A tryptophan on one helix was the most distinctive residue of this site on antibiotic biosynthesis monooxygenase from Neisseriaceae. Near it lay a second helical stretch, a glycine-containing loop and neighbouring strands. The binder was an antibody Fv, with its heavy chain (HC) and light chain (LC) each numbered sequentially. All structures and effects here came from a structural model and, though plausible, remain unverified.

Target: MVQSSEVFVTAQFRVRPGQEEAMRSLLNKLAEATRTEAGCLSYRYCQSTTEPLCLTSIEHWQDGTAEAAHWKTPHLQEALIALGGLMDGEAEVHRYRPFE

Starting design: VH: EVQLQQSGPELVQPGASVKISCKTSGYTFTIYYMHWVKQSHGKSLEWIGGIMTPADMISYKQSFKDKATLTVDKSSSTAYMELNSLTSEDSAVYYCATWNTRYWGQGTLVTVSA VL: DILLTQSPAILSVSPGERVSFSCRASQSIGNHLHWFQQRINGSPRLLIEYASFLASGIPSRFSGSGSGTDFTLTINSVESEDIADYYCQQLLIKPWTFGSGTKLEIK

Co-folded model of the target and the binder:
């Protein structure tokens, strides 16, 4: 099989105490819009089982071009503004290639 | 620990250009807004613009749109701001800062002298 | 553009006193207001984010309050190391703007 150009991404961040419901609503809306993008193979937000305020995205993109285009979308840009008030600290973003 | 290291002070002639660098360490270039801010002597801070990576989306305050050019070199985790056609009004300390302005560079003094 | 009006321009207080800084926005910005300290020859240092959240590593004598258009930074008991300029900034509506600052002097 041809070597994949796929990109996997995690974005880890913390929720400010007391902002959990607003964050859930925002992230659900963002994920729904993101899944409609060309080249988005999967996209979801997950909560840590041991640190309830610690969240991560788990993202799967067809290629780097699709992931770069995601950053230009209105739905992500609007979400980033709102996220600033709901996050405790900065997000850590990591990009991966399949290890196969 | 996240650090933003800016290039050193510049003494330049009117009409010249200057390119200021801002290198990020201790933090991947994954937060996505690098801001540039001007502080003239004895005056408040003024937002110049920002660049969002990895998408290379750029915003400028209108008054800086023809003065400043923002770029990023992702391979070196370095952001740049070029200021053109310098006048004495451009003499200031220039800062880079990250998203939510949590981390700031040490500032770069630009002095434009006749 | 959103104008941030800081008052007063200068506060002069004795060590141990409680001091408050005012920032007023020309239109509602919700809680998207941040407070910075800038010591002489220093870079701005984030004190309070989103009106009321204490930034990491900032002493608990600092606090912020307010929402909408009226915001307050408070130092409960001023220390000599607090001599600095204090700025507010909004990050809701571009162009992002700063207040003109308040200088804190210690007698």
């Amino acid at each position: 099989m041809v070597q994949s150009s796929e990109v996997f991404v995690t974005a880890q961040f913390r929720v400010r105490p007391g902002q959990e419901e607003a964050m859930r609503s925002l992230l659900n809306k963002l994920a729904e819009a993101t899944r409609t993008e060309a080249g988005c193979l999967s996209y979801r937000y997950c909560q840590s089982t041991t640190e309830p305020l610690c969240l991560t995205s788990i993202e799967h993109w067809q290629d780097g071009t699709a992931e770069a285009a995601h950053w230009k979308t209105p739905h992500l840009q609007e979400a980033l503004i709102a996220l600033g008030g709901l996050m405790d600290g900065e997000a850590e973003v990591h990009r991966y290639r399949p290890f196969e | 620990e996240v650090q933003l290291q800016q290039s050193g002070p510049e003494l330049v002639q009117p009409g010249a250009s200057v390119k200021i660098s801002c290198k990020t360490s201790g933090y991947t270039f994954t937060i996505y807004y690098m801001h540039w801010v001007k502080q003239s002597h004895g005056k408040s801070l003024e937002w110049i613009g920002g660049i969002m990576t990895p998408a290379d989306m750029i915003s400028y305050k209108q008054s800086f749109k023809d003065k400043a050019t923002l770029t990023v070199d992702k391979s070196s985790s370095t952001a740049y701001m070029e200021l053109n056609s310098l006048t004495s009004e451009d003499s200031a300390v220039y800062y880079c800062a990250t998203w939510n302005t949590r981390y700031w560079g040490q500032g770069t003094l630009v002095t434009v002298s006749a | 553009d959103i104008l941030l009006t800081q008052s007063p321009a200068i506060l002069s207080v004795s060590p141990g006193e409680r001091v408050s800084f005012s920032c007023r926005a020309s239109q509602s910005i919700g809680n998207h207001l941040h407070w910075f300290q800038q010591r002489i020859n220093g870079s701005p240092r984030l004190l309070i984010e989103y009106a009321s959240f204490l930034a990491s590593g900032i002493p608990s004598r600092f606090s912020g309050s307010g929402s909408g258009t009226d915001f307050t930074l408070t130092i409960n008991s001023v220390e000599s190391e607090d001599i600095a300029d204090y700025y507010c900034q909004q990050l809701l509506i571009k162009p992002w703007t700063f207040g003109s600052g308040t200088k804190l002097e210690i007698k």

Residues without an HC or LC label belong to the target. At the start, HC Met52, Pro54 and Ala55 lay against Trp71, HC Tyr27 against Glu90 and HC Trp99 against Met87. LC Tyr50 covered Gly84 and Gly85, and LC Glu49 formed a salt bridge with Arg16.

## Candidate 1: HC 32 and 54

HC Tyr32Phe with HC Pro54Tyr was predicted to strengthen binding, and the pair became the current lead. In CDR-H2, proline had touched only Trp71, whereas tyrosine also reached Val93 and hydrogen-bonded to Arg95. In CDR-H1, HC Phe32 settled on Gly84 and Met87, a nonpolar patch its predecessor had not steadily engaged. The pose shifted, and HC Tyr33 gained a hydrogen bond to Gln77. Either substitution could have contributed.

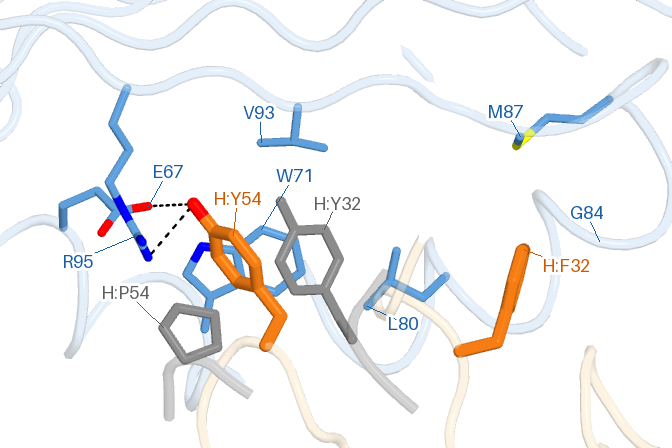
HC Pro54Tyr and Tyr32Phe, old side chains gray and new ones orange, with target residues including Trp71, Met87 and Arg95 in blue. Only one of the repeated predictions is pictured each time, with dashes for its possible hydrogen bonds; the text counts only contacts that most of the models share.

## Candidate 2: HC 27 and 31, LC 49

Predicted affinity was lower with HC Tyr27Glu, HC Ile31Tyr and LC Glu49Asp. HC Glu27 gave up the packing on Glu90 and only grazed the like-charged Glu92. HC Tyr31 found no stable partner in the shifted pose, where isoleucine had fitted against Trp71 and Leu80. LC Asp49 kept the Arg16 salt bridge, making the heavy-chain changes the likelier cause.

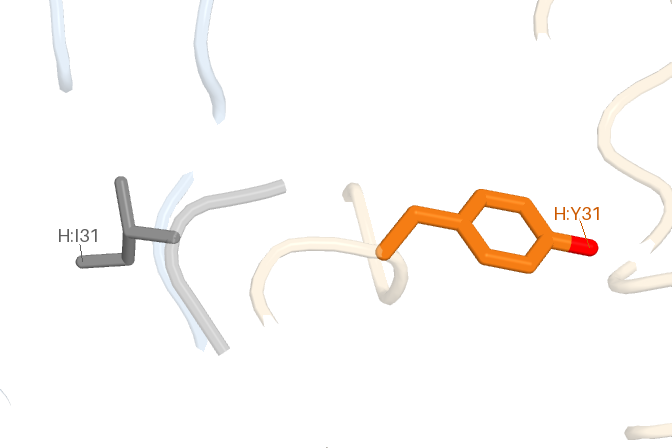
HC Ile31Tyr, with the old binder laid onto the new pose and no target residue near enough to draw.

## Candidate 3: HC 99

HC Trp99Phe, in CDR-H3, was predicted to be harmful. The smaller ring still met Met87, Gly89 and Glu90, but HC Phe32 lost its contact with Gly84. Tryptophan may have filled this region more fully.

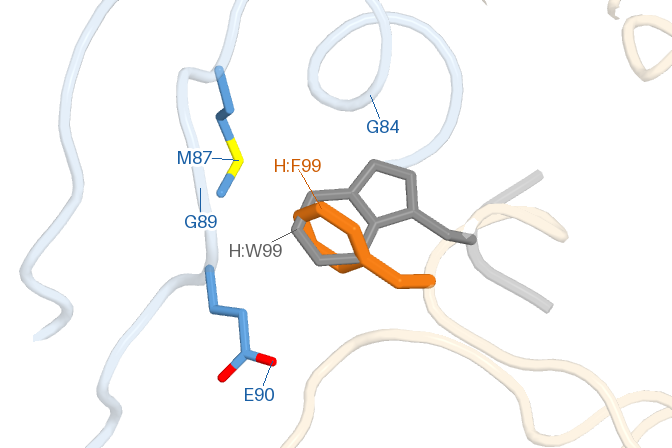
HC Trp99Phe beside Met87, Gly89 and Glu90.

## Candidate 4: HC 32, LC 92

Combining HC Phe32Ile and LC Leu92Val was predicted to weaken binding, and no reliable pose emerged. LC Leu92 had only brushed Ile81, while HC Phe32 had rested on Gly84 and Met87. A flat ring may suit the exposed backbone at a glycine better than a branched chain does.

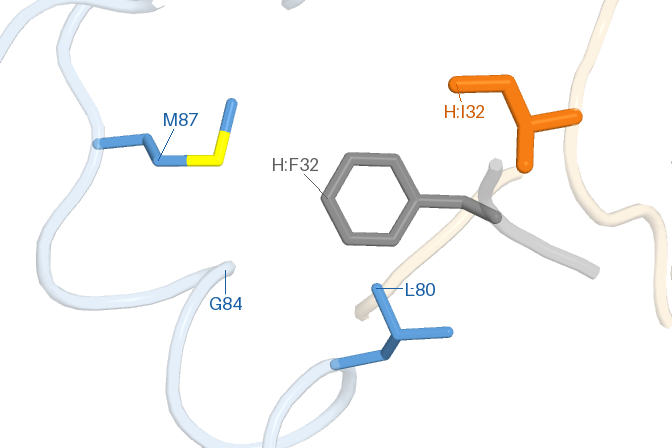
HC Phe32Ile, laid onto the earlier pose, near Leu80, Gly84 and Met87.

## Candidate 5: HC 31 and 102

With HC Ile31Phe and HC Arg102Gln, predicted affinity was much lower, and the model could not place the binder with confidence. HC Ile31 had packed against Trp71 and Leu80. HC Arg102, despite the nearby positive charge of Arg16, had hydrogen-bonded to the Gly84 backbone. Crowding at the first position or loss of that bond could explain the drop.

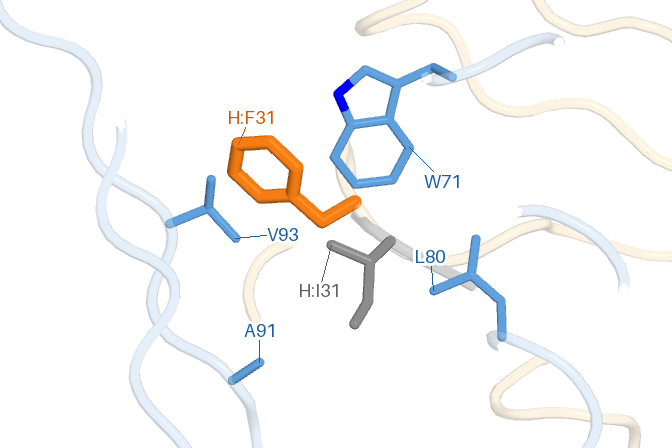
HC Ile31Phe, laid onto the earlier pose, near Trp71, Leu80 and Val93.

## Candidate 6: LC 53

LC Phe53Tyr was predicted to be very harmful and left the pose uncertain. This CDR-L2 phenylalanine had made only glancing contact with Arg16 and Gln19, which did not explain why one added hydroxyl cost so much.

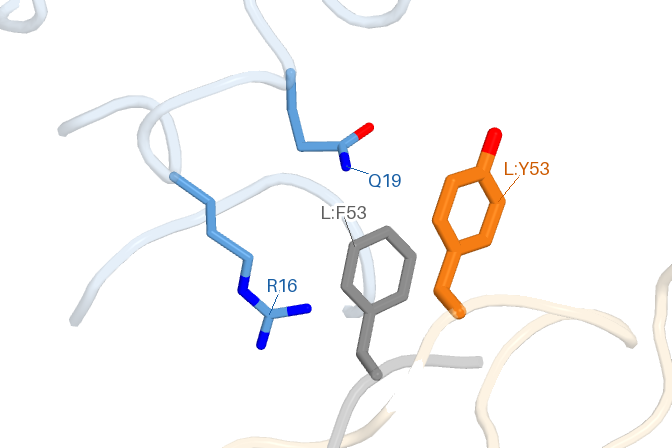
LC Phe53Tyr near Arg16 and Gln19.

## Candidate 7: HC 27 and 54, LC 92

HC Tyr27Arg, HC Tyr54Asn and LC Leu92Tyr together lowered predicted affinity. HC Arg27 traded packing on Glu90 for a salt bridge with Glu92, and LC Tyr92 made no lasting contact. HC Asn54 merely skimmed Trp71 and Arg95, probably too short to replace the ring and its hydrogen bond. The pose moved, breaking hydrogen bonds to Gln77 and the Ile81 backbone.

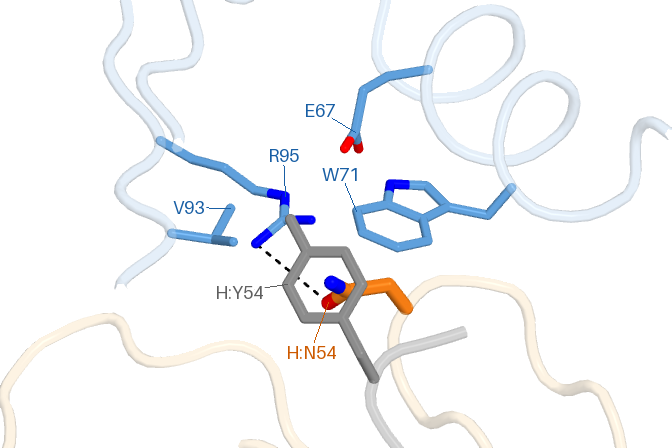
HC Tyr54Asn among Glu67, Trp71, Val93 and Arg95.

## Candidate 8: HC 54 and 100, LC 50

The set of HC Tyr54Asn, HC Asn100Met and LC Tyr50Arg was predicted to weaken binding greatly, and gave no dependable pose. HC Asn100 and LC Tyr50 had both hydrogen-bonded to the Ile81 backbone, and the latter had covered Gly84 and Gly85. Since the ring against Trp71 went too, no single loss could be blamed.

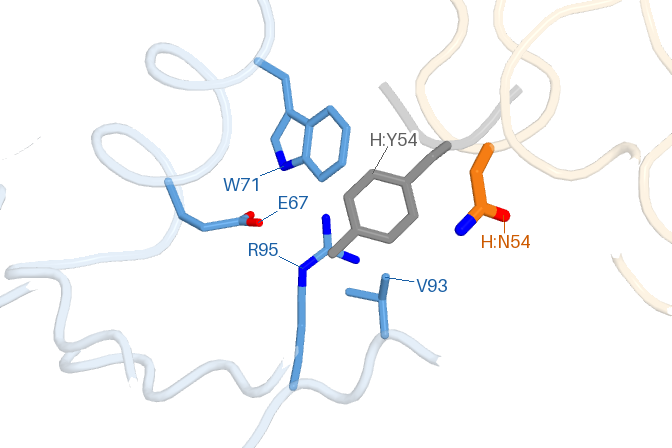
HC Tyr54Asn, laid onto the earlier pose, near Trp71, Val93 and Arg95.

## Candidate 9: HC 30, 57 and 99

Predicted affinity was higher with HC Thr30Ala, Met57Leu and Trp99Phe, and all three entered the current lead. In CDR-H2, HC Leu57 kept methionine's contact with Lys72 and added Trp71, a good partner for a branched nonpolar chain. Neither residue at HC 30 held a steady contact, and HC Phe99 retained only Glu90. Because HC Trp99Phe alone had been unfavourable, the gain probably came from its companions or from the combination.

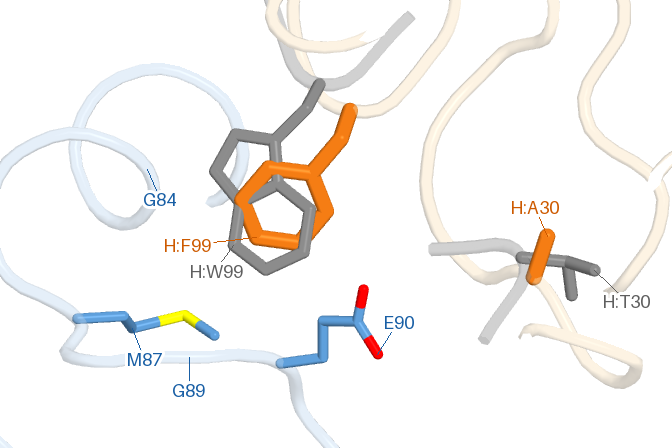
HC Trp99Phe and Thr30Ala, with Gly84, Met87, Gly89 and Glu90.

## Candidate 10: HC 31 and 54

HC Ile31Phe plus HC Tyr54Met was predicted to be harmful. HC Phe31 kept Trp71 and Val93 and extended to Arg95. HC Met54 still touched Trp71 and Arg95 but lost Val93, along with the hydrogen bonds tyrosine had by now made to both Glu67 and Arg95. Nonpolar packing alone seemed a poor replacement beside these charged residues.

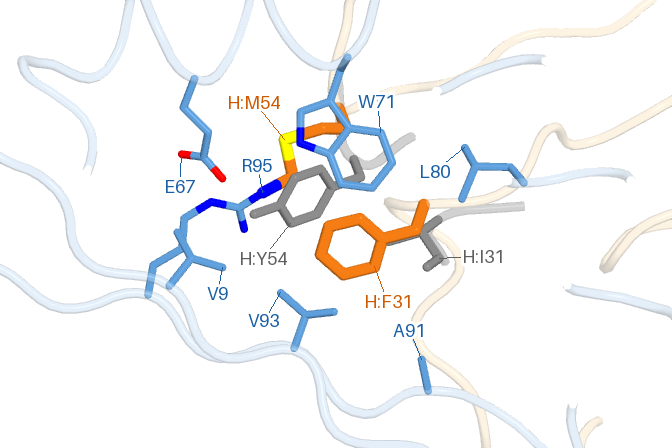
HC Tyr54Met and Ile31Phe around Glu67, Trp71, Val93 and Arg95.

## Candidate 11: HC 33

On its own, HC Tyr33Asn was predicted to weaken binding. Tyrosine had hydrogen-bonded to Gln77, whereas the shorter asparagine bonded to Glu90 in a shifted pose. HC Tyr27 left Glu90 and HC Ile31 left Trp71, suggesting that the long reach to Gln77 had helped position CDR-H1.

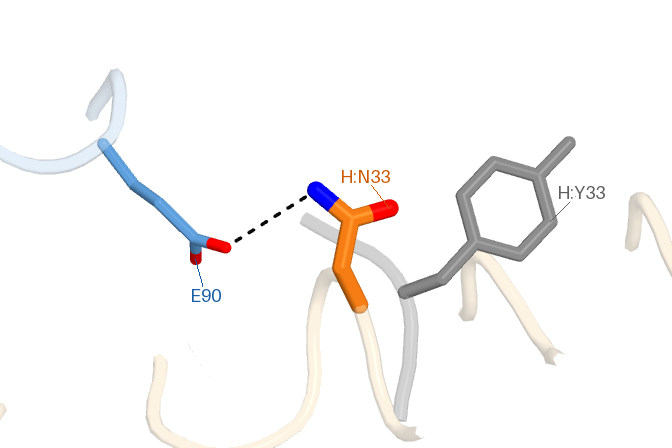
HC Tyr33Asn near Glu90, with the old binder laid onto the new pose.

## Candidate 12: HC 29, 99 and 103

HC Phe29Arg, Phe99Leu and Tyr103Asn gave lower predicted affinity. HC Arg29 gained a salt bridge with Glu92, HC Leu99 stayed on Glu90, and HC 103 had no regular partner either way. Elsewhere, contacts with Trp71, Gln77 and the Leu80 backbone were lost. HC Phe29 had not steadily touched the target, but may have supported the shape of CDR-H1.

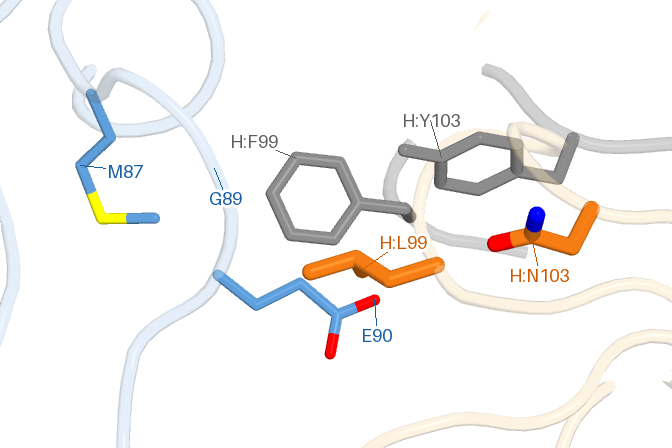
HC Phe99Leu and Tyr103Asn, with Met87, Gly89 and Glu90.

## Candidate 13: HC 100

A single CDR-H3 substitution, HC Asn100Ser, was predicted to be very harmful, with no trustworthy pose. Asparagine had hydrogen-bonded to the backbone of Leu80 and Ile81. Serine is shorter and the methionine tried earlier cannot donate such bonds, so both reach and polarity probably mattered.

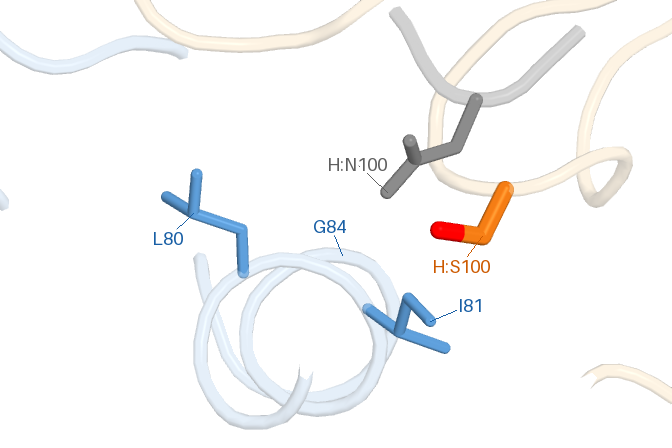
HC Asn100Ser beside Leu80, Ile81 and Gly84.

## Candidate 14: HC 55 and 99

Predicted affinity fell sharply with HC Ala55Tyr and HC Phe99Leu, and the pose was unresolved. Alanine had sat against Trp71, where a tyrosine may not have had room. The change to the ring resting on Glu90 could also have contributed.

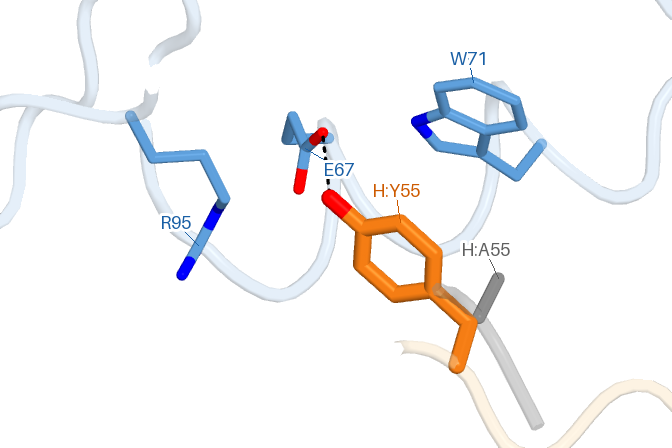
HC Ala55Tyr near Glu67, Trp71 and Arg95.

## Candidate 15: LC 53

LC Phe53Ile was predicted to be helpful and joined the current lead. Phenylalanine had by then packed against Arg16 and Gln19, while isoleucine only lightly touched Arg16 and Gly85. LC Tyr50 gained a hydrogen bond to the Gly85 backbone, and HC Phe99 reached Gly89. A smaller side chain may have let the neighbours seat better, consistent with the poor result for the larger tyrosine.

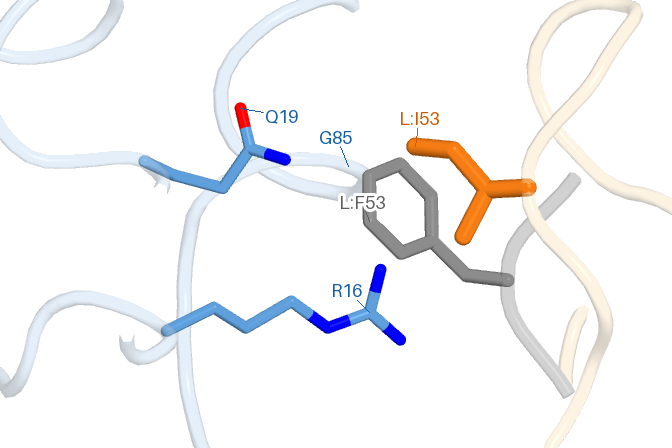
LC Phe53Ile near Arg16, Gln19 and Gly85.

## Candidate 16: HC 33 and 102

HC Tyr33Leu with HC Arg102Thr was predicted to weaken binding severely, and no convincing pose was found. Leucine could not reproduce the hydrogen bond to Gln77, and threonine was probably too short to reach the Gly84 backbone. Any relief of repulsion from Arg16 apparently did not compensate.

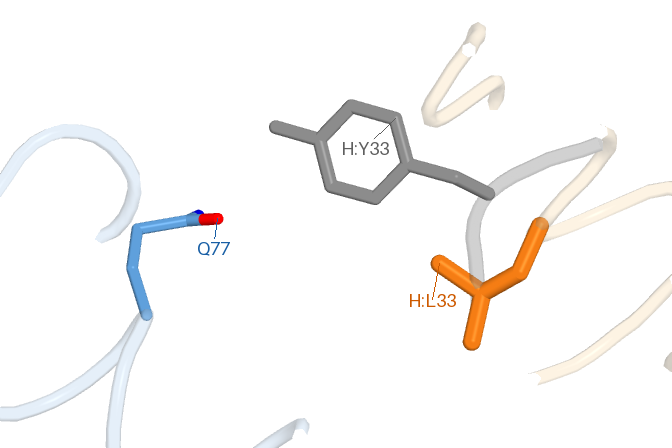
HC Tyr33Leu, laid onto the earlier pose, near Gln77.

## Candidate 17: LC 30 and 94

LC Gly30Lys and LC Lys94Tyr raised predicted affinity and were carried forward. In CDR-L1, position 30 stayed free of steady contact. In CDR-L3, lysine had grazed Gln77 and tyrosine now grazed Ile81. These faint contacts did not explain the gain, which may have been indirect: HC Tyr27 and the HC Ala30 backbone gained hydrogen bonds to Glu90, and HC Ile31 exchanged Val93 for Leu80.

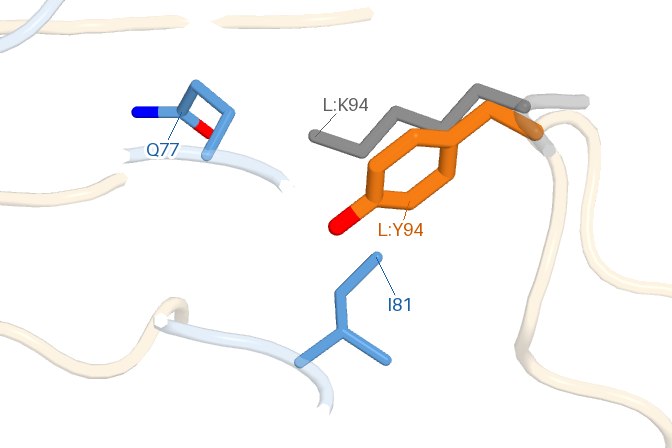
LC Lys94Tyr near Gln77 and Ile81.

## The resulting design

Candidate 17 was the best overall, with a confidently modelled interface and much higher predicted affinity than the start. It carried HC Thr30Ala, Tyr32Phe, Pro54Tyr, Met57Leu and Trp99Phe, and LC Gly30Lys, Phe53Ile and Lys94Tyr.

Final design: VH: EVQLQQSGPELVQPGASVKISCKTSGYTFAIFYMHWVKQSHGKSLEWIGGIMTYADLISYKQSFKDKATLTVDKSSSTAYMELNSLTSEDSAVYYCATFNTRYWGQGTLVTVSA VL: DILLTQSPAILSVSPGERVSFSCRASQSIKNHLHWFQQRINGSPRLLIEYASILASGIPSRFSGSGSGTDFTLTINSVESEDIADYYCQQLLIYPWTFGSGTKLEIK

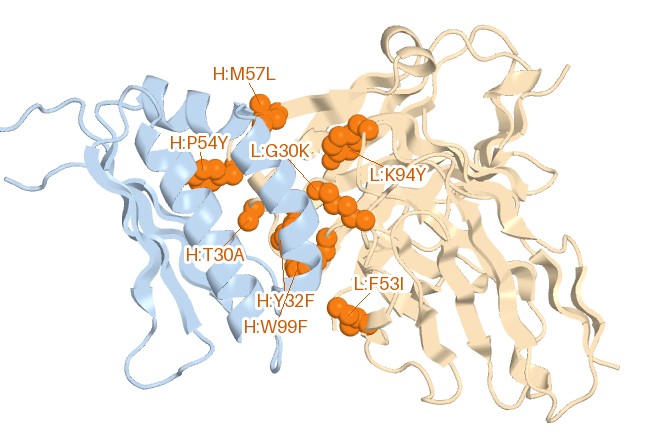
The final complex, target pale blue and binder pale orange, with side chains that differ from the start as orange spheres.

## What the predictions favoured

Around Trp71, the predictions favoured nonpolar packing from HC Ile31, Met52, Ala55 and Leu57, with a tyrosine at HC 54 to bond to Glu67 and Arg95. Along the stretch from Gln77 to Gly85, they favoured hydrogen-bond donors with enough reach: HC Tyr33 for Gln77, and HC Asn100, HC Arg102 and LC Tyr50 for the backbone. The loop from Met87 to Glu90 suited aromatic rings at HC 27, 32 and 99, with the CDR-H1 backbone also bonding to Glu90. Near Arg16, the best design kept acidic LC Glu49 and a compact, nonpolar LC Ile53.

The clearest changes to avoid, each tested alone, were shortening HC Asn100 or Tyr33 and placing tyrosine at LC 53. Bulky rings at HC 31 or 55, replacements of HC Tyr54 or Arg102, and arginines pairing with Glu92 appeared only in candidates with lower predicted affinity, though always alongside other substitutions.